# Swapping side chains on a minibinder against a bacterial peptidase domain

The target was a bacterial peptidase S24/S26A/S26B/S26C domain-containing protein: MAEGFKARNLSVLAYANGFTLWHYITPDVAADVDTADYFLEARDMLRVGDFIIANTNRDATMSGGLFVVASSGANGVDVRDMTAIGTSNTD

The starting design was an 87-residue minibinder: SFREFLREVRRILENSGGISAEEWLERIINLADKYVGKVSPLDRKIILQYKTVARRLRDLFEEKWGGFSEDTKKSTKIIFNAMLALN

Predicted structure:
């Protein structure tokens, strides 16, 4: 079902002041990408506050999404799906 | 001034009716070009980062997302609001 994280599909799109903007592409759906530790293998590269622009569901009707790295460190990597919860007006 | 640049970026992102993310990104690129010569060298570096992010997002949306949609507007707004909050 889910293929899981593939490091070759993660790349830097741009360096911004204060964070890095990454691109990721996968046949996995956004819900799989949003799973805790999906990006664990990239722990040493991903910093809290980085964004990941993702192309998900690549081999079907492909979707676009935006994730933020919510935590990254010794306890693992977690991302938050920003497109699913909308803007800062949504709690 | 640098503060004027930031205010104009924020204004573009708040003007959401009827225009595409492509137009938002082009307006940000043009603003960067307008202000880059009017600010200190340190602020110029930051303005050029805004331009670079805008250009790379435009290329990504065209090449990988099949163009511009409401999702591209949401993504653009989130990313640039994060940049604005850091400056």

The site was a largely hydrophobic face of the target's strands, including F19, L21, F51, I53 and L66, with polar groups at N17, H23 and N55. The binder covered it mainly with helices 3 and 4 and the loop between them.

All structures and changes in binding described here were computed, not measured. Each step was compared with the reference, the best design up to that point, and every swap was made in the binder.

## 1. I79W+M83W

On helix 4, I79 lay against target L21, I53 and L66, and M83 against target A16 and F19. The predicted verdict on this pair was strongly detrimental. No reliable binding pose emerged, perhaps because two indoles were too bulky to let the helix settle onto the strands.

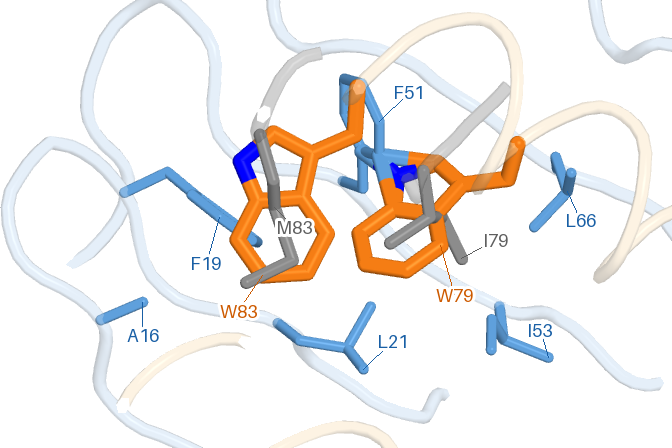
I79W+M83W near target F19, L21 and I53, with old side chains gray, new ones orange and target residues blue. Each close-up shows one of several predicted models, with close polar atoms joined by dashes; the discussion ignores those that don't recur across predictions.

## 2. L60G+N87E

L60, on helix 3, touched target H23 and I53, while the binder's terminal N87 hydrogen-bonded to target N17. The thing to know about this pair is that it greatly weakened the predicted interaction. The binder could not be placed with confidence. Glycine removes packing and destabilizes helices, but the new charge may also have contributed.

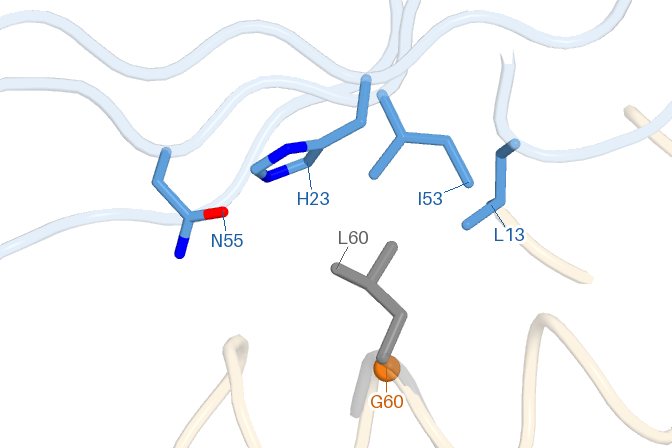
L60G overlaid on the reference pose, beside target H23 and I53.

## 3. L86N

L86, at the end of helix 4, rested on target G18 and F19. In the modelled complex, L86N bound far more favorably and became the reference. The asparagine lay against target N17 and hydrogen-bonded to its backbone, suggesting that this loop suited a polar partner. Binder V53 and I79 gained contacts with target A16 and F19 respectively, while binder Q49 lost its bond to target N17.

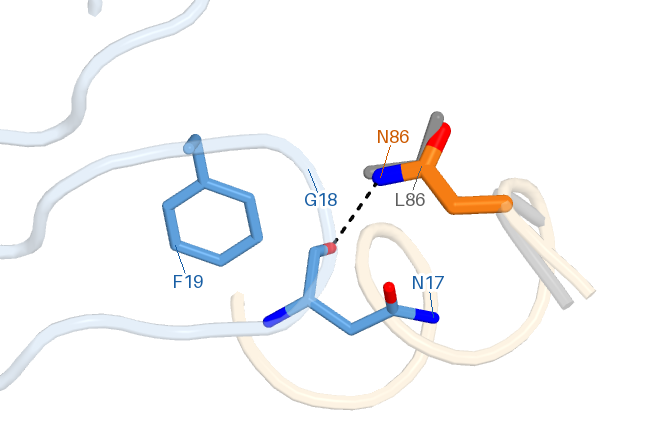
L86N beside target N17, G18 and F19.

## 4. I78W+I79E

On helix 4, I78 contacted target F51, L66 and M82, and I79 contacted target F19, L21 and L66. The calculation judged these swaps highly detrimental and gave no trustworthy pose. Burying a carboxylate among hydrophobic residues was probably costly, and the tryptophan may have added crowding.

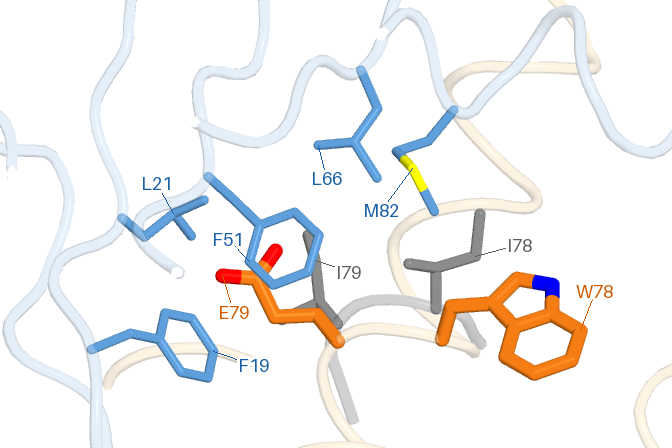
I78W+I79E overlaid on the reference pose, near target L21, F51 and L66.

## 5. W65S

W65, in the binder's loop, covered target I53 and G64. Swapping it for serine sharply weakened the predicted interaction and left the pose uncertain. A small polar side chain presumably could not replace the ring's broad cover.

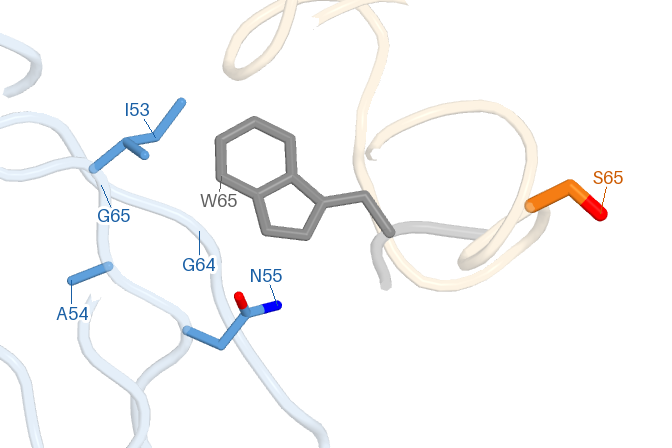
W65S overlaid on the reference pose, near target I53 and G64.

## 6. S75T+I79Y

S75, on helix 4, touched target L66, and I79 sat among target F19, L21 and L66. The modelled variant bound much less favorably than the reference, with no dependable pose. Tyrosine may have been too large here, although this step did not separate the two swaps.

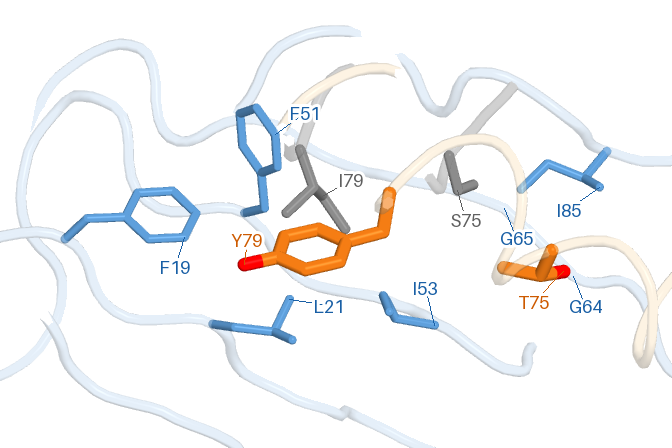
S75T+I79Y near target F19, L21, I53 and G64.

## 7. Q49L

Q49, on helix 3, now only grazed target Y15, A16 and N17. The computed verdict on leucine was severely detrimental, and no convincing complex formed. Such slight contacts did not explain so large a loss.

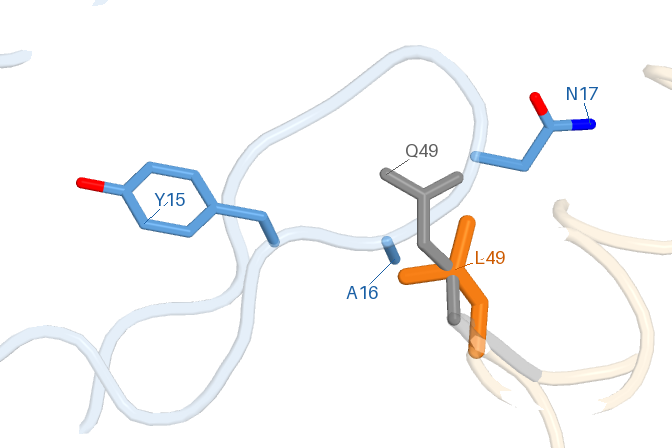
Q49L beside target Y15, A16 and N17.

## 8. L57A

L57, on helix 3, leaned on target L21. Trimming it to alanine greatly weakened the predicted interaction and left the binder without a clear placement. The leucine may have supported the binder's own helix packing as well as touching the target.

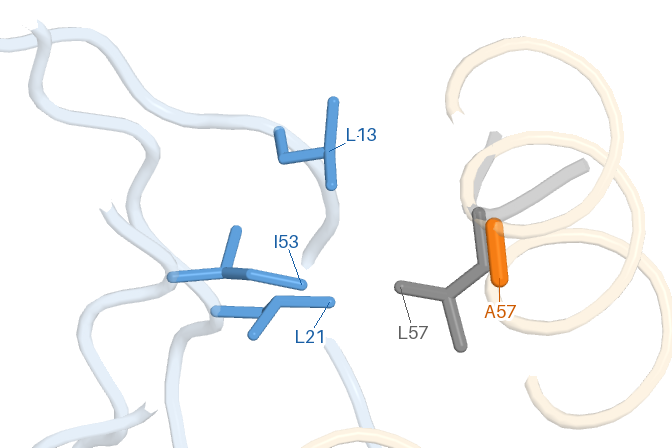
L57A overlaid on the reference pose, near target L13, L21 and I53.

## 9. I79A+N86Q

Binder I79 met target F19, L21 and L66, while binder N86 bonded to the backbone of target N17. In the model, this variant bound far less favorably than the reference, and its pose was unresolved. Alanine could have left a cavity and glutamine could have overreached the backbone, so either might have been responsible.

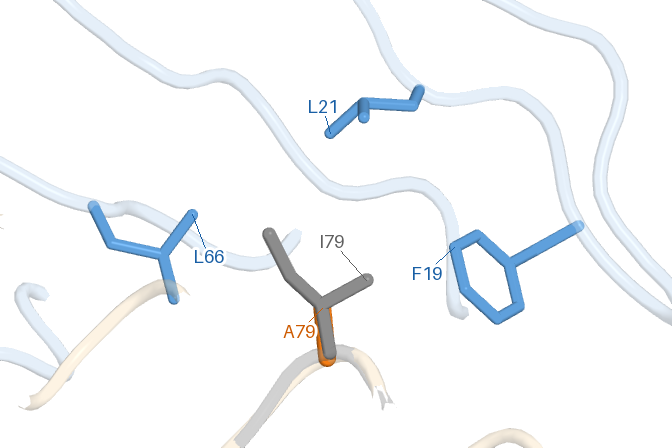
I79A overlaid on the reference pose, near target F19, L21 and L66.

## 10. R56W

R56, on helix 3, lay along target L13 and hydrogen-bonded to its backbone. Tryptophan was predicted to be very detrimental and yielded no reliable pose. A rigid ring probably could not reproduce the reach of arginine's flexible donor.

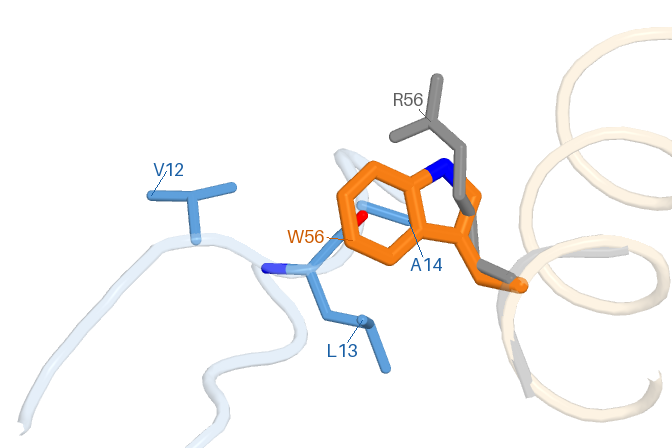
R56W overlaid on the reference pose, beside target V12, L13 and A14.

## 11. W65F+S75V

Binder W65 rested on target I53 and G64, and binder S75 on target L66. Together the swaps strengthened the predicted interaction, and both joined L86N in the reference. F65 kept the old contacts and added target N55, I85 and T87, while V75 touched target L66 and I85. Binder D71 and K74 gained hydrogen bonds to the target's G86 backbone and T83 respectively. Better nonpolar fit was a plausible reason, though neither swap could be credited alone.

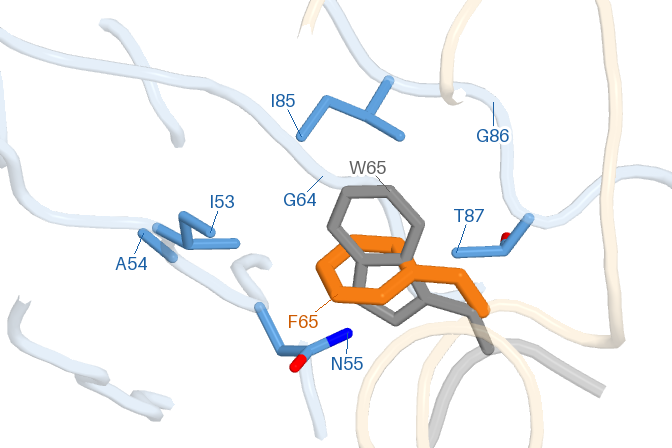
W65F among target I53, N55, G64, I85 and T87.

## 12. L60V

L60 now touched target L13, H23 and I53. The modelled valine variant bound about as favorably as the reference, so leucine stayed. V60 kept target L13 and H23 but lost I53, and binder F65 picked up target A54. A somewhat smaller aliphatic group apparently sufficed.

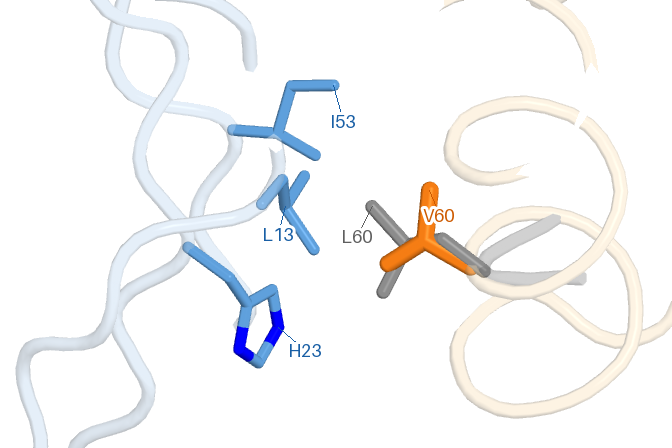
L60V beside target L13, H23 and I53.

## 13. L60F+F65Y

Binder L60 contacted target L13, H23 and I53, and binder F65 spanned target I53, N55, G64, I85 and T87. The pair came out strongly detrimental in the prediction. F60 kept leucine's partners, while Y65 bonded to the backbone of target A54 but lost target I53 and T87. The backbone bond from binder K64 to target N55 also disappeared, suggesting that the added bulk displaced the end of helix 3.

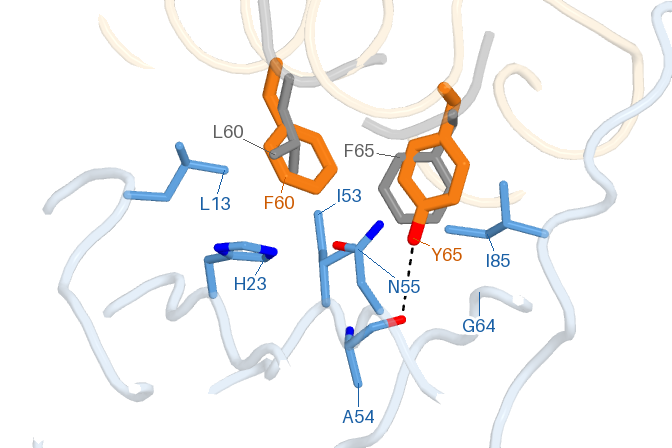
L60F+F65Y near target H23, I53, A54 and N55.

## 14. L60Y

This step changed only L60, which lay against target L13, H23 and I53. Tyrosine weakened the computed interaction. It touched target H23, I53 and N55 and hydrogen-bonded to N55, but binder K64 lost its backbone bond to that residue, and binder F65 left target I53. The new bond seemingly did not repay what it displaced.

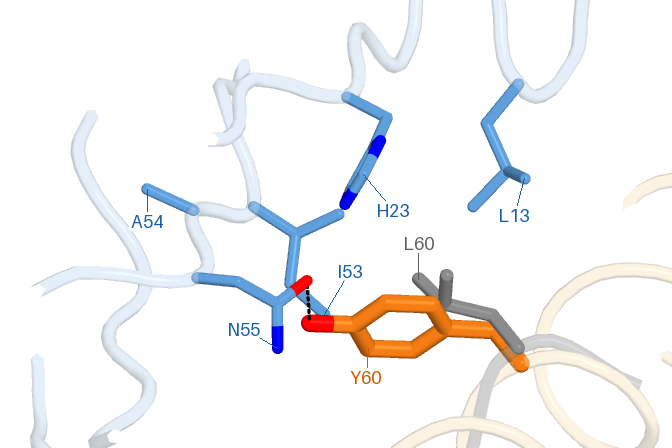
L60Y beside target H23, I53 and N55.

## 15. D71V

D71, on helix 4, touched target I85 and bonded to the backbone of target G86. In the modelled complex, D71V bound more favorably and was carried into the reference. Valine contacted target T83 instead. Binder K64 gained target I25 and N55 while leaving H23, and binder V75 reached target I53. Binder L57 and L60 lost target L21 and L13 respectively. The benefit may have come from this broader resettling.

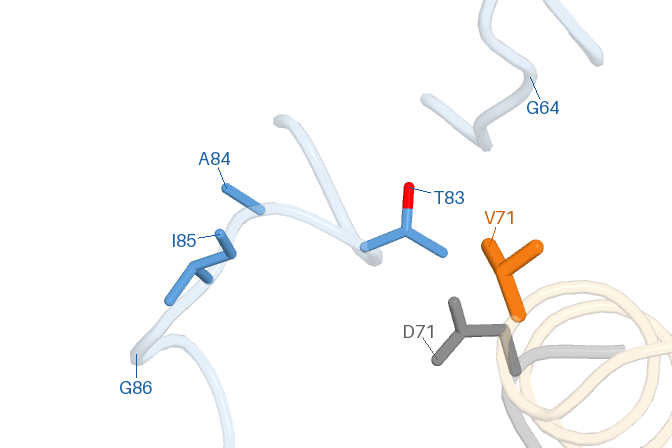
D71V near target T83, I85 and G86.

## 16. F65Y

F65 now sat against target I53, N55 and G64. The predicted verdict on tyrosine was detrimental. It kept those contacts and added bonds to the backbone of target A54 and G65. Among other shifts, binder K64 lost target I25 and binder V71 lost target T83. Desolvating and accommodating the hydroxyl may have cost more than its bonds returned.

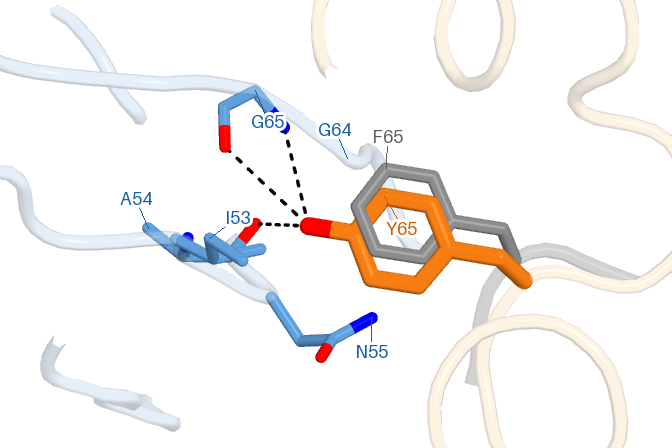
F65Y among target I53, A54, N55, G64 and G65.

## 17. L60Y

With V71 in the binder, L60 touched target H23 and I53. Here tyrosine greatly weakened the predicted interaction. Again it bonded to target N55 while the backbone bond from binder K64 was lost. K64 also left target I25, and binder I79 left target I53, consistent with a ring too large for this spot.

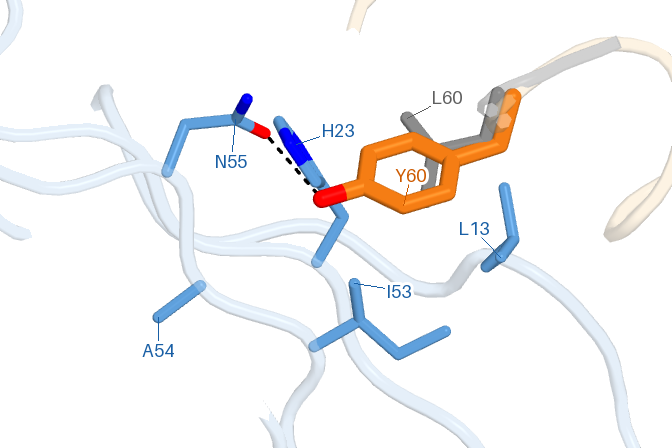
L60Y near target L13, H23, I53 and N55.

## 18. A82E

A82, on helix 4, touched target F19 and F51. The glutamate variant was modelled to bind about as favorably as the reference, and alanine was retained. E82 had the same partners, probably touching them with its methylenes while the charge faced solvent.

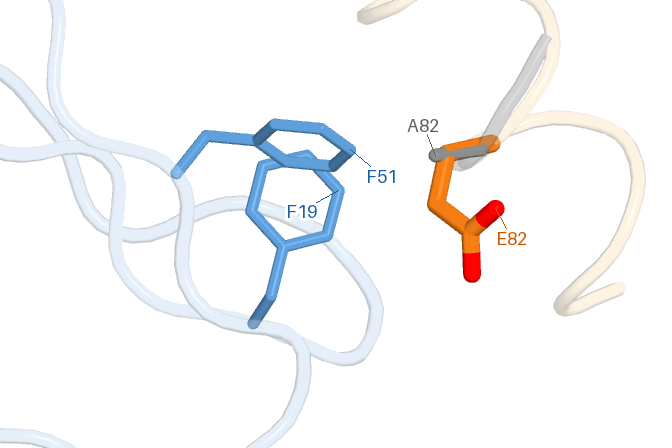
A82E beside target F19 and F51.

## 19. I79Y

I79 nestled among target F19, L21, I53 and L66. Tyrosine was computed to be highly detrimental, leaving no credible pose. This swap was damaging by itself, most likely because a long, polar-tipped ring did not fit the hydrophobic center of the site.

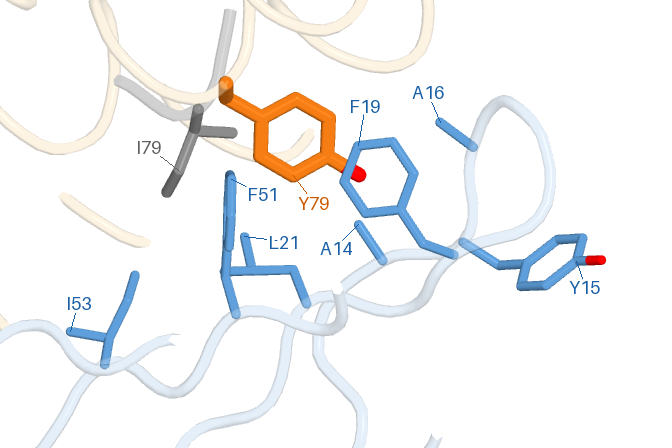
I79Y near target F19, L21, F51 and I53.

## The overall best design and what the target wants

The best design was L86N+W65F+S75V+D71V, with a confident modelled interface and far better predicted binding than the start: SFREFLREVRRILENSGGISAEEWLERIINLADKYVGKVSPLDRKIILQYKTVARRLRDLFEEKFGGFSEVTKKVTKIIFNAMLANN

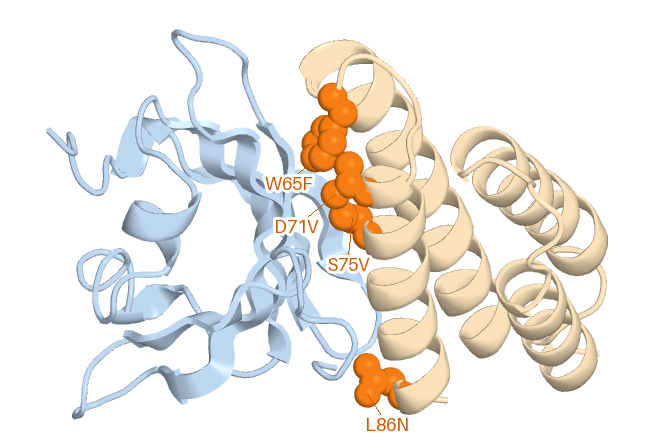
The whole final complex, with the target pale blue, the binder pale orange and side chains that differ from the start as orange spheres.

The predictions favored a hydrophobic face on helix 4, with binder V75, I78, I79 and M83 covering the target's strands around F19, L21, F51, I53 and L66. Every variant that replaced I79 fared much worse, although only tyrosine was tested alone. Nearby on the binder, valine was preferred to aspartate at 71, and position 82 tolerated glutamate.

At binder position 60, they favored a medium aliphatic side chain, leucine or valine. Position 65 did best with an aromatic ring lacking a hydroxyl. The favored polar contacts all involved backbone: binder R56 to the main chain of target L13, binder N86 to that of target N17, and the main chain of binder K64 to target N55. Binder Q49 and L57 were also worth keeping, though their contacts did not show why.

The predictions argued against large rings at binder positions 60 and 79, a small polar residue at 65, and new hydroxyl bonds that came with a loss of existing packing or backbone bonds.